Researcher: The surface this nanobody covers is a stretch of strands, the neighbouring loops and a short helix on a NUDIX hydrolase from Burkholderia.

The target sequence, possibly one domain of the protein, is MKERATVLCRRGDRILLVARLNARWALPGGKPQCGESLRDAARRELLEETGLACGHARYLFRIAGTHKLHHVFLAEIDADATARPANEIAHCARIDRESLGSLHCSQPTPLIVELAFDWLRQPRLVPGVIGHDMFADIAA

The starting nanobody is QVQLQESGGGLVQAGGSLRLSCAASGSISSTYILTWYRQAPGKQREWVATMINGRITDYASSVEGRFTLSRDNAKNTVYLQMNSLKPEDTAVYYCNLQVGLRDYWGQGTQVTVSS

Co-folded model of the target and the binder:
């Protein structure tokens, strides 16, 4: 299963999503390059797709999708930074959580967002593992 | 099939206001996403604001508090009210409408803010 760095950028209940032209919305992200950590991939993909520089990317959890293992990072972004769709991305926008049901999202995206907010809201009884993996801090 | 017509751009002095319109023609019977982008000369296009099904979701930090989205259901039109304009707001403004997986773009309207 191919691994993906998947990036949650949030401002309250609003989440940064991206989409290619005529495509489903997804969280920013992509696979690591040769020799690249998942944390560095998260920061690089966010910058490449949206122009946003990440000050800190905190590992939350991993979850298996249909074709990819998603390693989910919380990205901290300067409050005054402006998203600029770039590379193959045609759209980026901050979307509130209750509007996710109205979007055509990639299949794991709504679940990943829900789990990320649950993870951030509650203390964990075990290190940030969802599914079959107990690794807490892969990119550090 | 949907056609978008943008209007309301122009030349305005700093501190002034403009209202941009994005009017959709054709049948829009499902959920939609309307996004305003802008592009200044020599810069990449940047996100300004997004509305889903007439419900405002968010604004870019650079325009928050100054720009307001609204819609007129009877006219199939979304407005971008731009107040307290700054020279940095000078750009071509584009509206984009997504219906299902289809994108529709306007041709853009020029906003020029003089100091």

How do they meet?

Modeller: Numbering each chain sequentially, without an antibody scheme, the binder's framework lies along target residues 82 to 94. CDR2 reaches the target's R14 and the stretch from A93 to L103, while CDR3 meets its L21 to W25, H91 and H104. All structures and binding changes here are computed, and none has been checked by measurement.

Researcher: What does I52A+G100H do? In CDR2, I52 rests against the target's I95 and L103, and in CDR3, G100 grazes its H104.

Modeller: This mutant is a better predicted binder and becomes the working design. A52 only brushes the target's S99, and H100 still just grazes H104. Less bulk at 52 may let CDR2 settle more comfortably, but neither replacement can be credited alone.

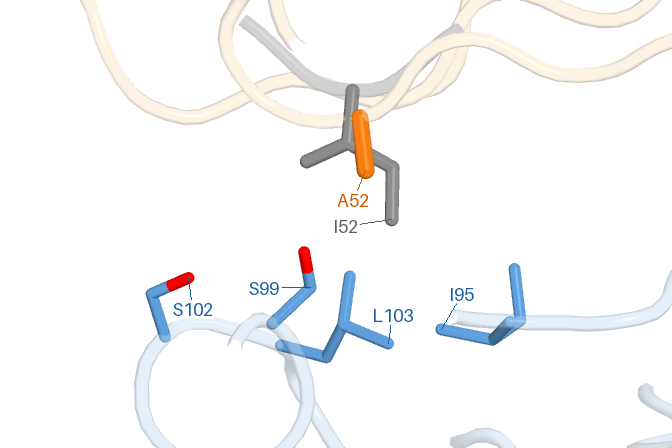
I52A beside the target's I95, S99, S102 and L103, with the old side chain gray, the new one orange and target residues blue. The close-ups each come from a single predicted structure, whose polar contacts are dashed; some don't hold up in repeat predictions, and the text doesn't count them.

Researcher: And D103E? The CDR3 aspartate touches the target's L21 and H91 and hydrogen-bonds with N22 and H91.

Modeller: It is a far poorer predicted binder, with no reliable placement on the target. The charge is unchanged, so the extra methylene probably carries the carboxylate past its partners.

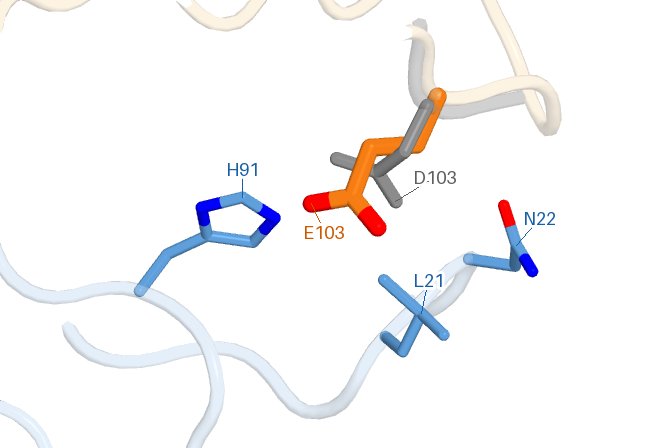
D103E, laid onto the earlier pose, with the target's L21, N22 and H91.

Researcher: What about T50Y, where the CDR2 threonine sits against the target's A93?

Modeller: That gives a much poorer predicted binder. It docks differently, with Y50 against the target's I63 and L111. The original site probably lacks room for a ring so close to the strand.

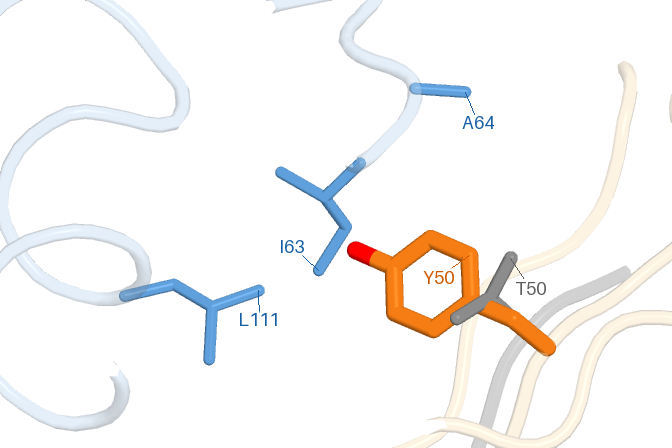
T50Y, with the old binder laid onto the new pose, near the target's I63, A64 and L111.

Researcher: In CDR1, I33 leans on the target's W25 and L103. How does I33V fare?

Modeller: The mutant is a better predicted binder, so V33 joins the working design. It keeps the W25 contact and loses L103. The contacts don't explain the gain, though a smaller branched hydrophobe may fit more easily.

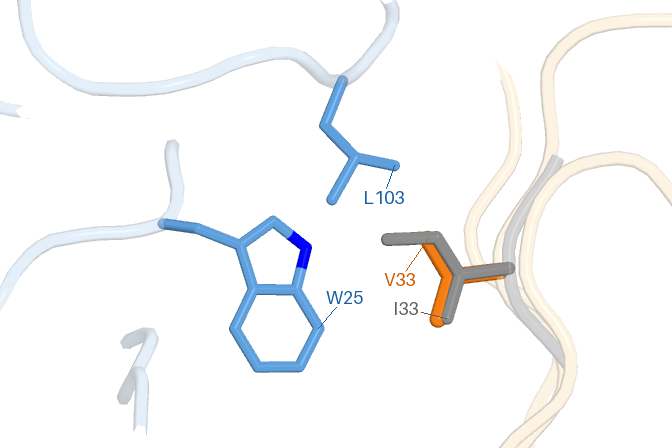
I33V with the target's W25 and L103.

Researcher: Take Y59F+N96K. The backbone of Y59 in CDR2 hydrogen-bonds to the target's R94, and N96 in CDR3 touches its H91.

Modeller: The pair is a far poorer predicted binder, and its position is uncertain. Phenylalanine could keep a backbone bond, which casts suspicion on a long, positive lysine beside H91, but the two effects aren't separated.

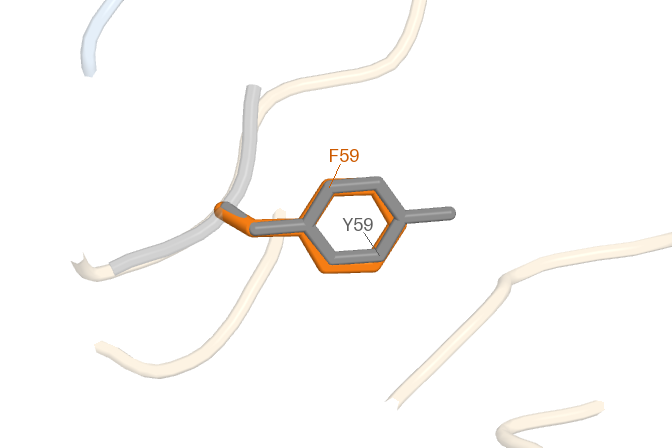
Y59F, laid onto the earlier pose, with no target residue near enough to be drawn.

Researcher: R55 in CDR2 forms a salt bridge with the target's D96 in the working design. What happens with R55A?

Modeller: The result is a much poorer predicted binder. A55 makes no lasting contact with the target. Alanine has neither the reach nor the charge to engage the acidic patch of D96 and E98, which likely explains the loss.

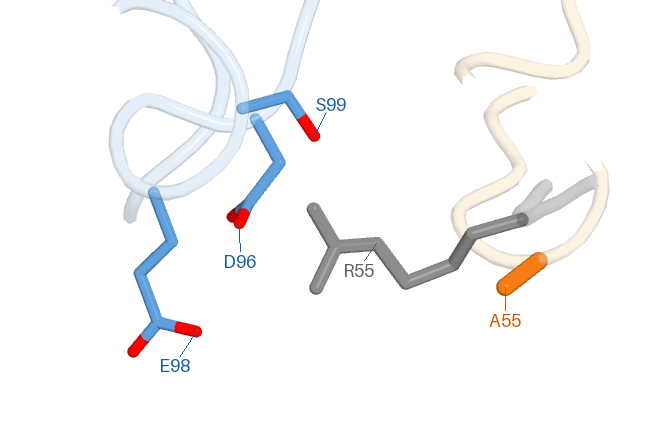
R55A with the target's D96, E98 and S99.

Researcher: And L101V? That CDR3 leucine lies against the target's R24 and H104.

Modeller: It is a poorer predicted binder, and leucine stays. V101 still touches both and adds the target's A23, but the binder's V33 loses contact with W25. The shorter side chain may alter how the neighbouring loops sit.

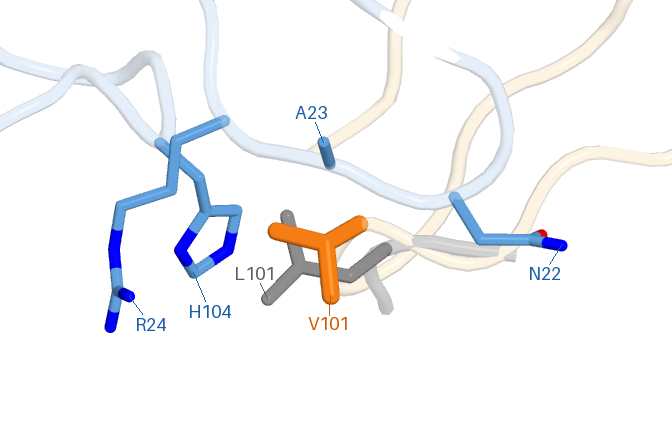
L101V with the target's N22, A23, R24 and H104.

Researcher: How about T50N+D103Y? T50 meets the target's A93, and D103 bonds with its N22 and H91.

Modeller: This is a far poorer predicted binder, without a dependable pose. Tyrosine is unlikely to reproduce the compact hydrogen bonding of aspartate, although the more polar N50 could also contribute.

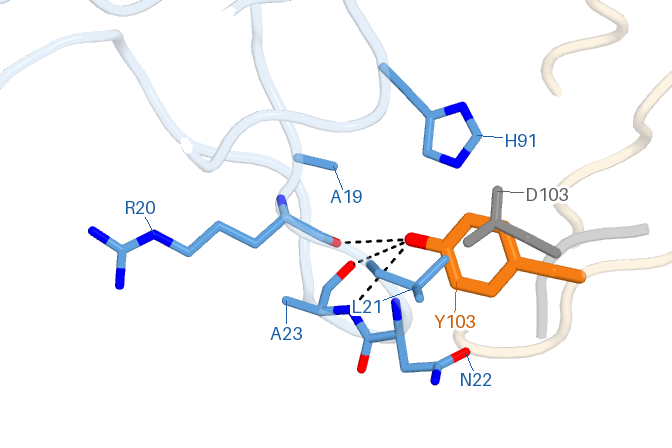
D103Y with the target's R20, L21, N22, A23 and H91.

Researcher: What does L101E do to the leucine's contact with the target's R24 and H104?

Modeller: The mutant is a much poorer predicted binder, and no clear binding mode emerges. A nearby arginine might seem to invite glutamate, but leucine probably uses the nonpolar parts of R24 and H104, where a charge would be costly to bury.

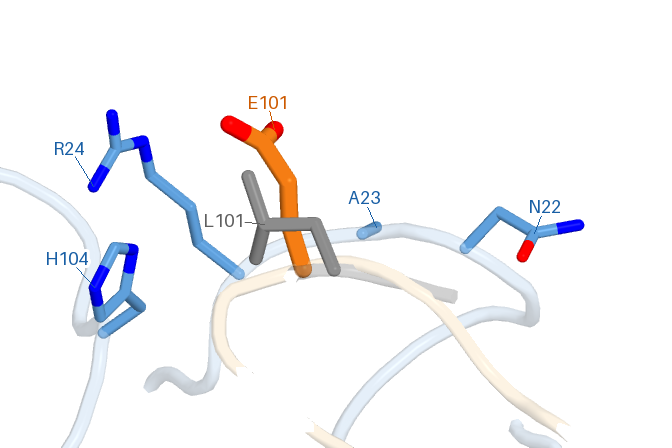
L101E with the target's N22, A23, R24 and H104.

Researcher: Consider V33Y+Y59K. V33 touches the target's W25, and the Y59 backbone bonds to its R94.

Modeller: Together they make a far poorer predicted binder that cannot be placed with confidence. Y33 may crowd W25, or K59 may add unwelcome positive charge near the target's arginines. This pair cannot distinguish the two.

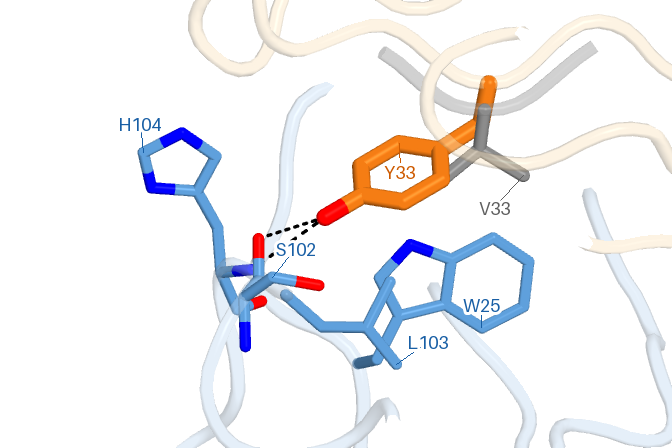
V33Y with the target's W25, S102, L103 and H104.

Researcher: Then what about V33Y alone, at that same contact with the target's W25?

Modeller: It too is a far poorer predicted binder, so this replacement does harm without Y59K. Yet Y33 touches the target's W25, I95 and L103, while the binder's T31 gains a contact with H104 and its S61 with D80. Added contact need not mean a better fit, and the ring may wedge the surfaces out of their preferred arrangement.

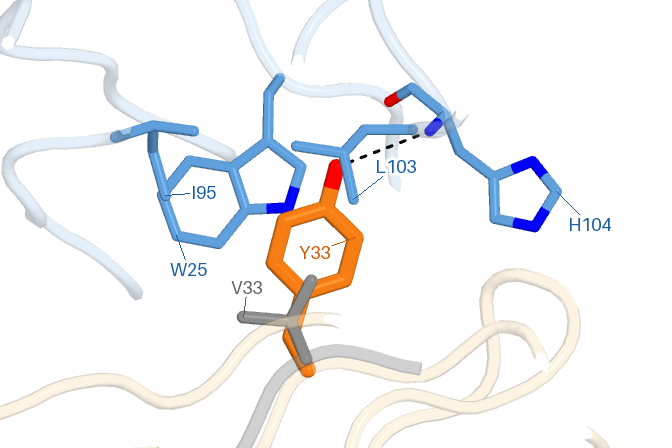
V33Y with the target's W25, I95, L103 and H104.

Researcher: T57 in CDR2 hydrogen-bonds through its backbone to the target's R14. What comes of T57W?

Modeller: It is a much poorer predicted binder. The pose shifts, putting W57 against the target's I63, P108, L111 and I112, with a hydrogen bond to the A64 backbone. The binder's Y37 also loses its hold on H91. Tryptophan is probably too large for the original spot and finds a hydrophobic patch elsewhere.

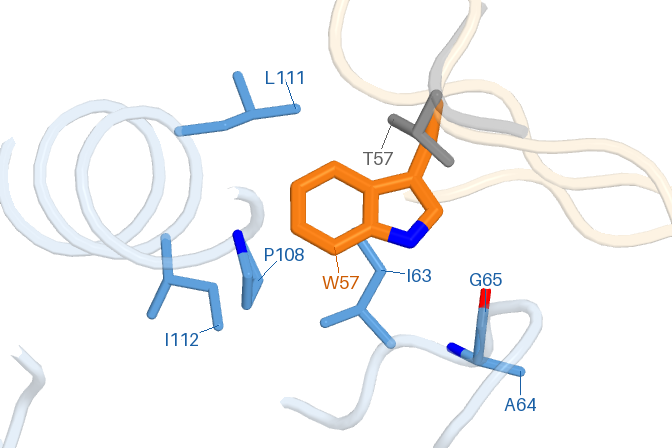
T57W, with the old binder laid onto the new pose, near the target's I63, A64, P108, L111 and I112.

Researcher: And L101N, replacing the leucine against the target's R24 and H104?

Modeller: Asparagine yields a far poorer predicted binder, with no settled pose. It is near leucine in size and uncharged, so polarity itself seems to be the trouble.

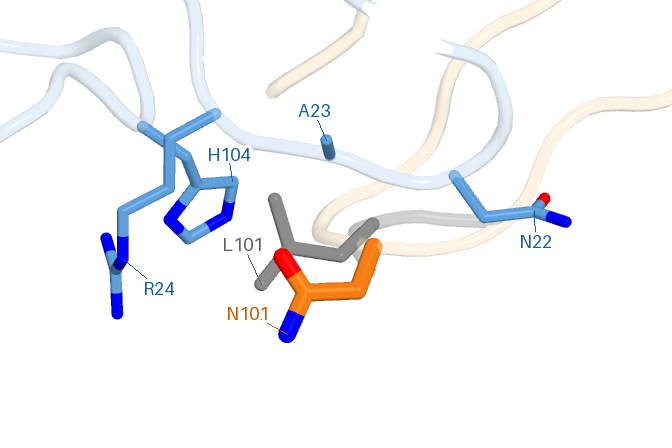
L101N, laid onto the earlier pose, with the target's N22, A23, R24 and H104.

Researcher: What of N53K+L101K? N53 in CDR2 hydrogen-bonds to the target's S102, and L101 rests on its R24 and H104.

Modeller: That mutant is a much poorer predicted binder, and its docking is unresolved. Lysine at 101 would bring positive charge beside R24 at a position that seems to prefer a hydrophobe, but K53 may share the blame.

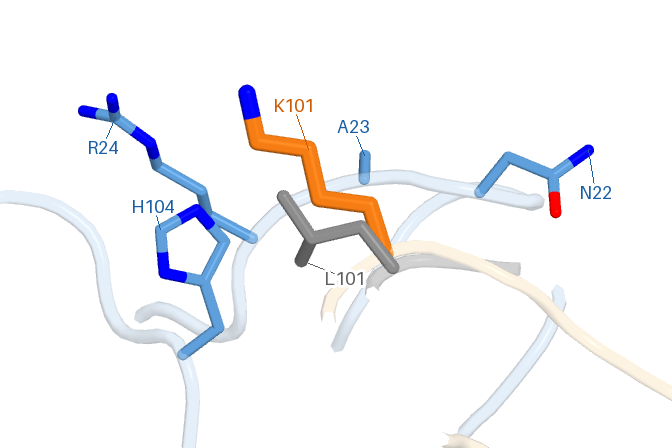
L101K with the target's N22, A23, R24 and H104.

Researcher: How does N53S+H100G fare? N53 bonds to the target's S102, and H100, which returns to the starting glycine, only skims its H104.

Modeller: This is a better predicted binder, and both replacements enter the working design. S53 keeps the S102 bond, and G100 still skims H104. The binder's S61 gains a hydrogen bond to the target's R11, and L101 now reaches A23. Meanwhile V33 loses W25, and the binder's Q98 loses a bond to the A23 backbone. Smaller residues may let the loops settle, though either replacement could be responsible.

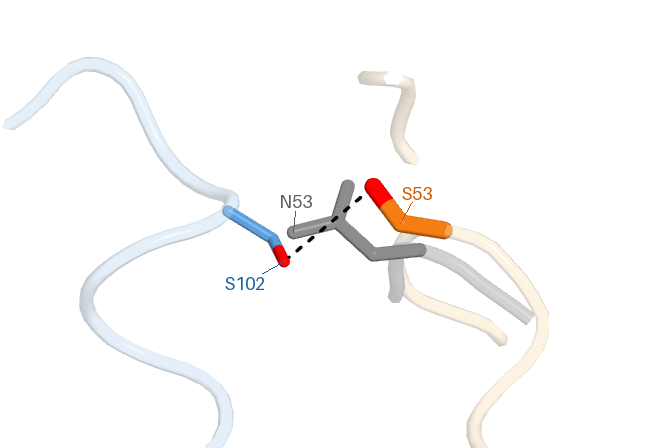
N53S with the target's S102.

Researcher: T57 now touches the target's I95 and hydrogen-bonds to R14 and the R94 backbone. What does T57G do?

Modeller: It is a poorer predicted binder, so threonine remains. G57 keeps only the backbone bond to R14. The binder's T50 takes up contact with I95, and D58 adds a salt bridge to R11 and a backbone bond to R94. However, S53 loses S102, R55 no longer lies against E98, and S61 loses its R11 bond. Threonine's small, branched side chain probably steadies CDR2 against the strand.

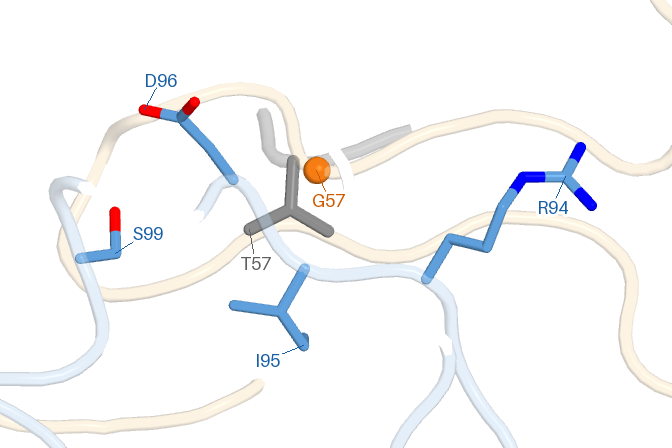
T57G with the target's R94, I95, D96 and S99.

Researcher: And D58W+D103Q? D58 in CDR2 forms salt bridges with the target's R14 and R94, while D103 touches L21 and bonds with N22 and H91.

Modeller: The combination is a far poorer predicted binder, lacking any trustworthy pose. W58 cannot form salt bridges, and Q103 is longer than aspartate and neutral. Either could account for the loss.

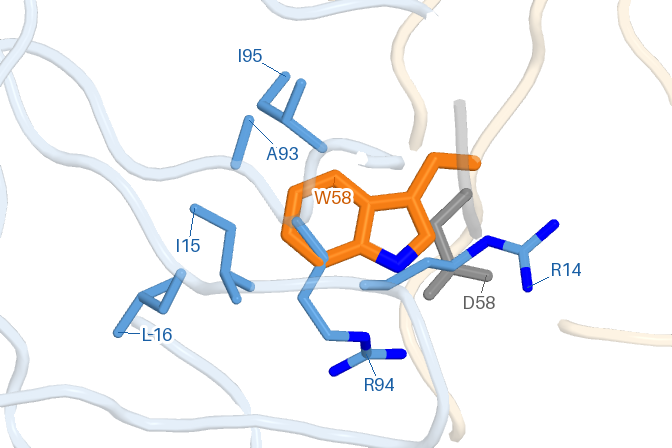
D58W, laid onto the earlier pose, with the target's R14, A93, R94 and I95.

Researcher: What about L101E+D103L? L101 covers the target's A23, R24 and H104, and D103 holds its N22 and H91.

Modeller: It is a much poorer predicted binder, with no convincing placement. The swap puts charge where a hydrophobe seems wanted and a hydrophobe where side-chain hydrogen bonds were. L101E alone was already damaging, so the share due to L103 in the binder is unknown.

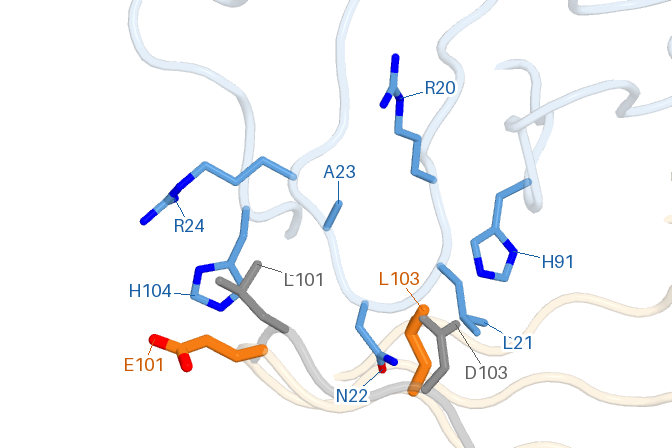
L101E+D103L, laid onto the earlier pose, with the target's L21, N22, R24, H91 and H104.

Researcher: Which design comes out best overall?

Modeller: The working design carrying I33V+I52A+N53S, with glycine restored at 100. It is a far better predicted binder than the start, and its modelled interface is confident.

Its sequence is QVQLQESGGGLVQAGGSLRLSCAASGSISSTYVLTWYRQAPGKQREWVATMASGRITDYASSVEGRFTLSRDNAKNTVYLQMNSLKPEDTAVYYCNLQVGLRDYWGQGTQVTVSS

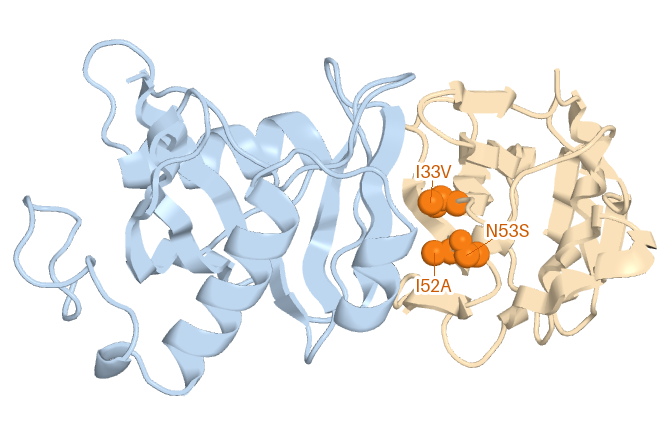
The final complex, with the target pale blue, the binder pale orange and side chains that differ from the start as orange spheres.

Researcher: So what does this target want from a binder?

Modeller: The predictions favor a short acid at binder position 103 for the target's N22 and H91, arginine at 55 for its D96 and E98, and leucine at 101 against its R24 and H104. D58 pairs with the target's R14 and R94, though it is never changed alone. The framework also contributes, without being varied: Y37 and W105 meet the target's H91, E46 pairs with R84, and W47 lies along C92 to R94.

Facing the target's strand and helix, the predictions favor modest side chains: valine at 33, which ends up against the target's L103, and threonine at 50 and 57. Alanine at 52 and serine at 53 fit that pattern, but each arrives with another replacement. Avoid aromatic rings at 33, 50 and 57, glycine at 57, polar or charged residues at 101, loss of the arginine at 55, and even a slightly longer acid at 103.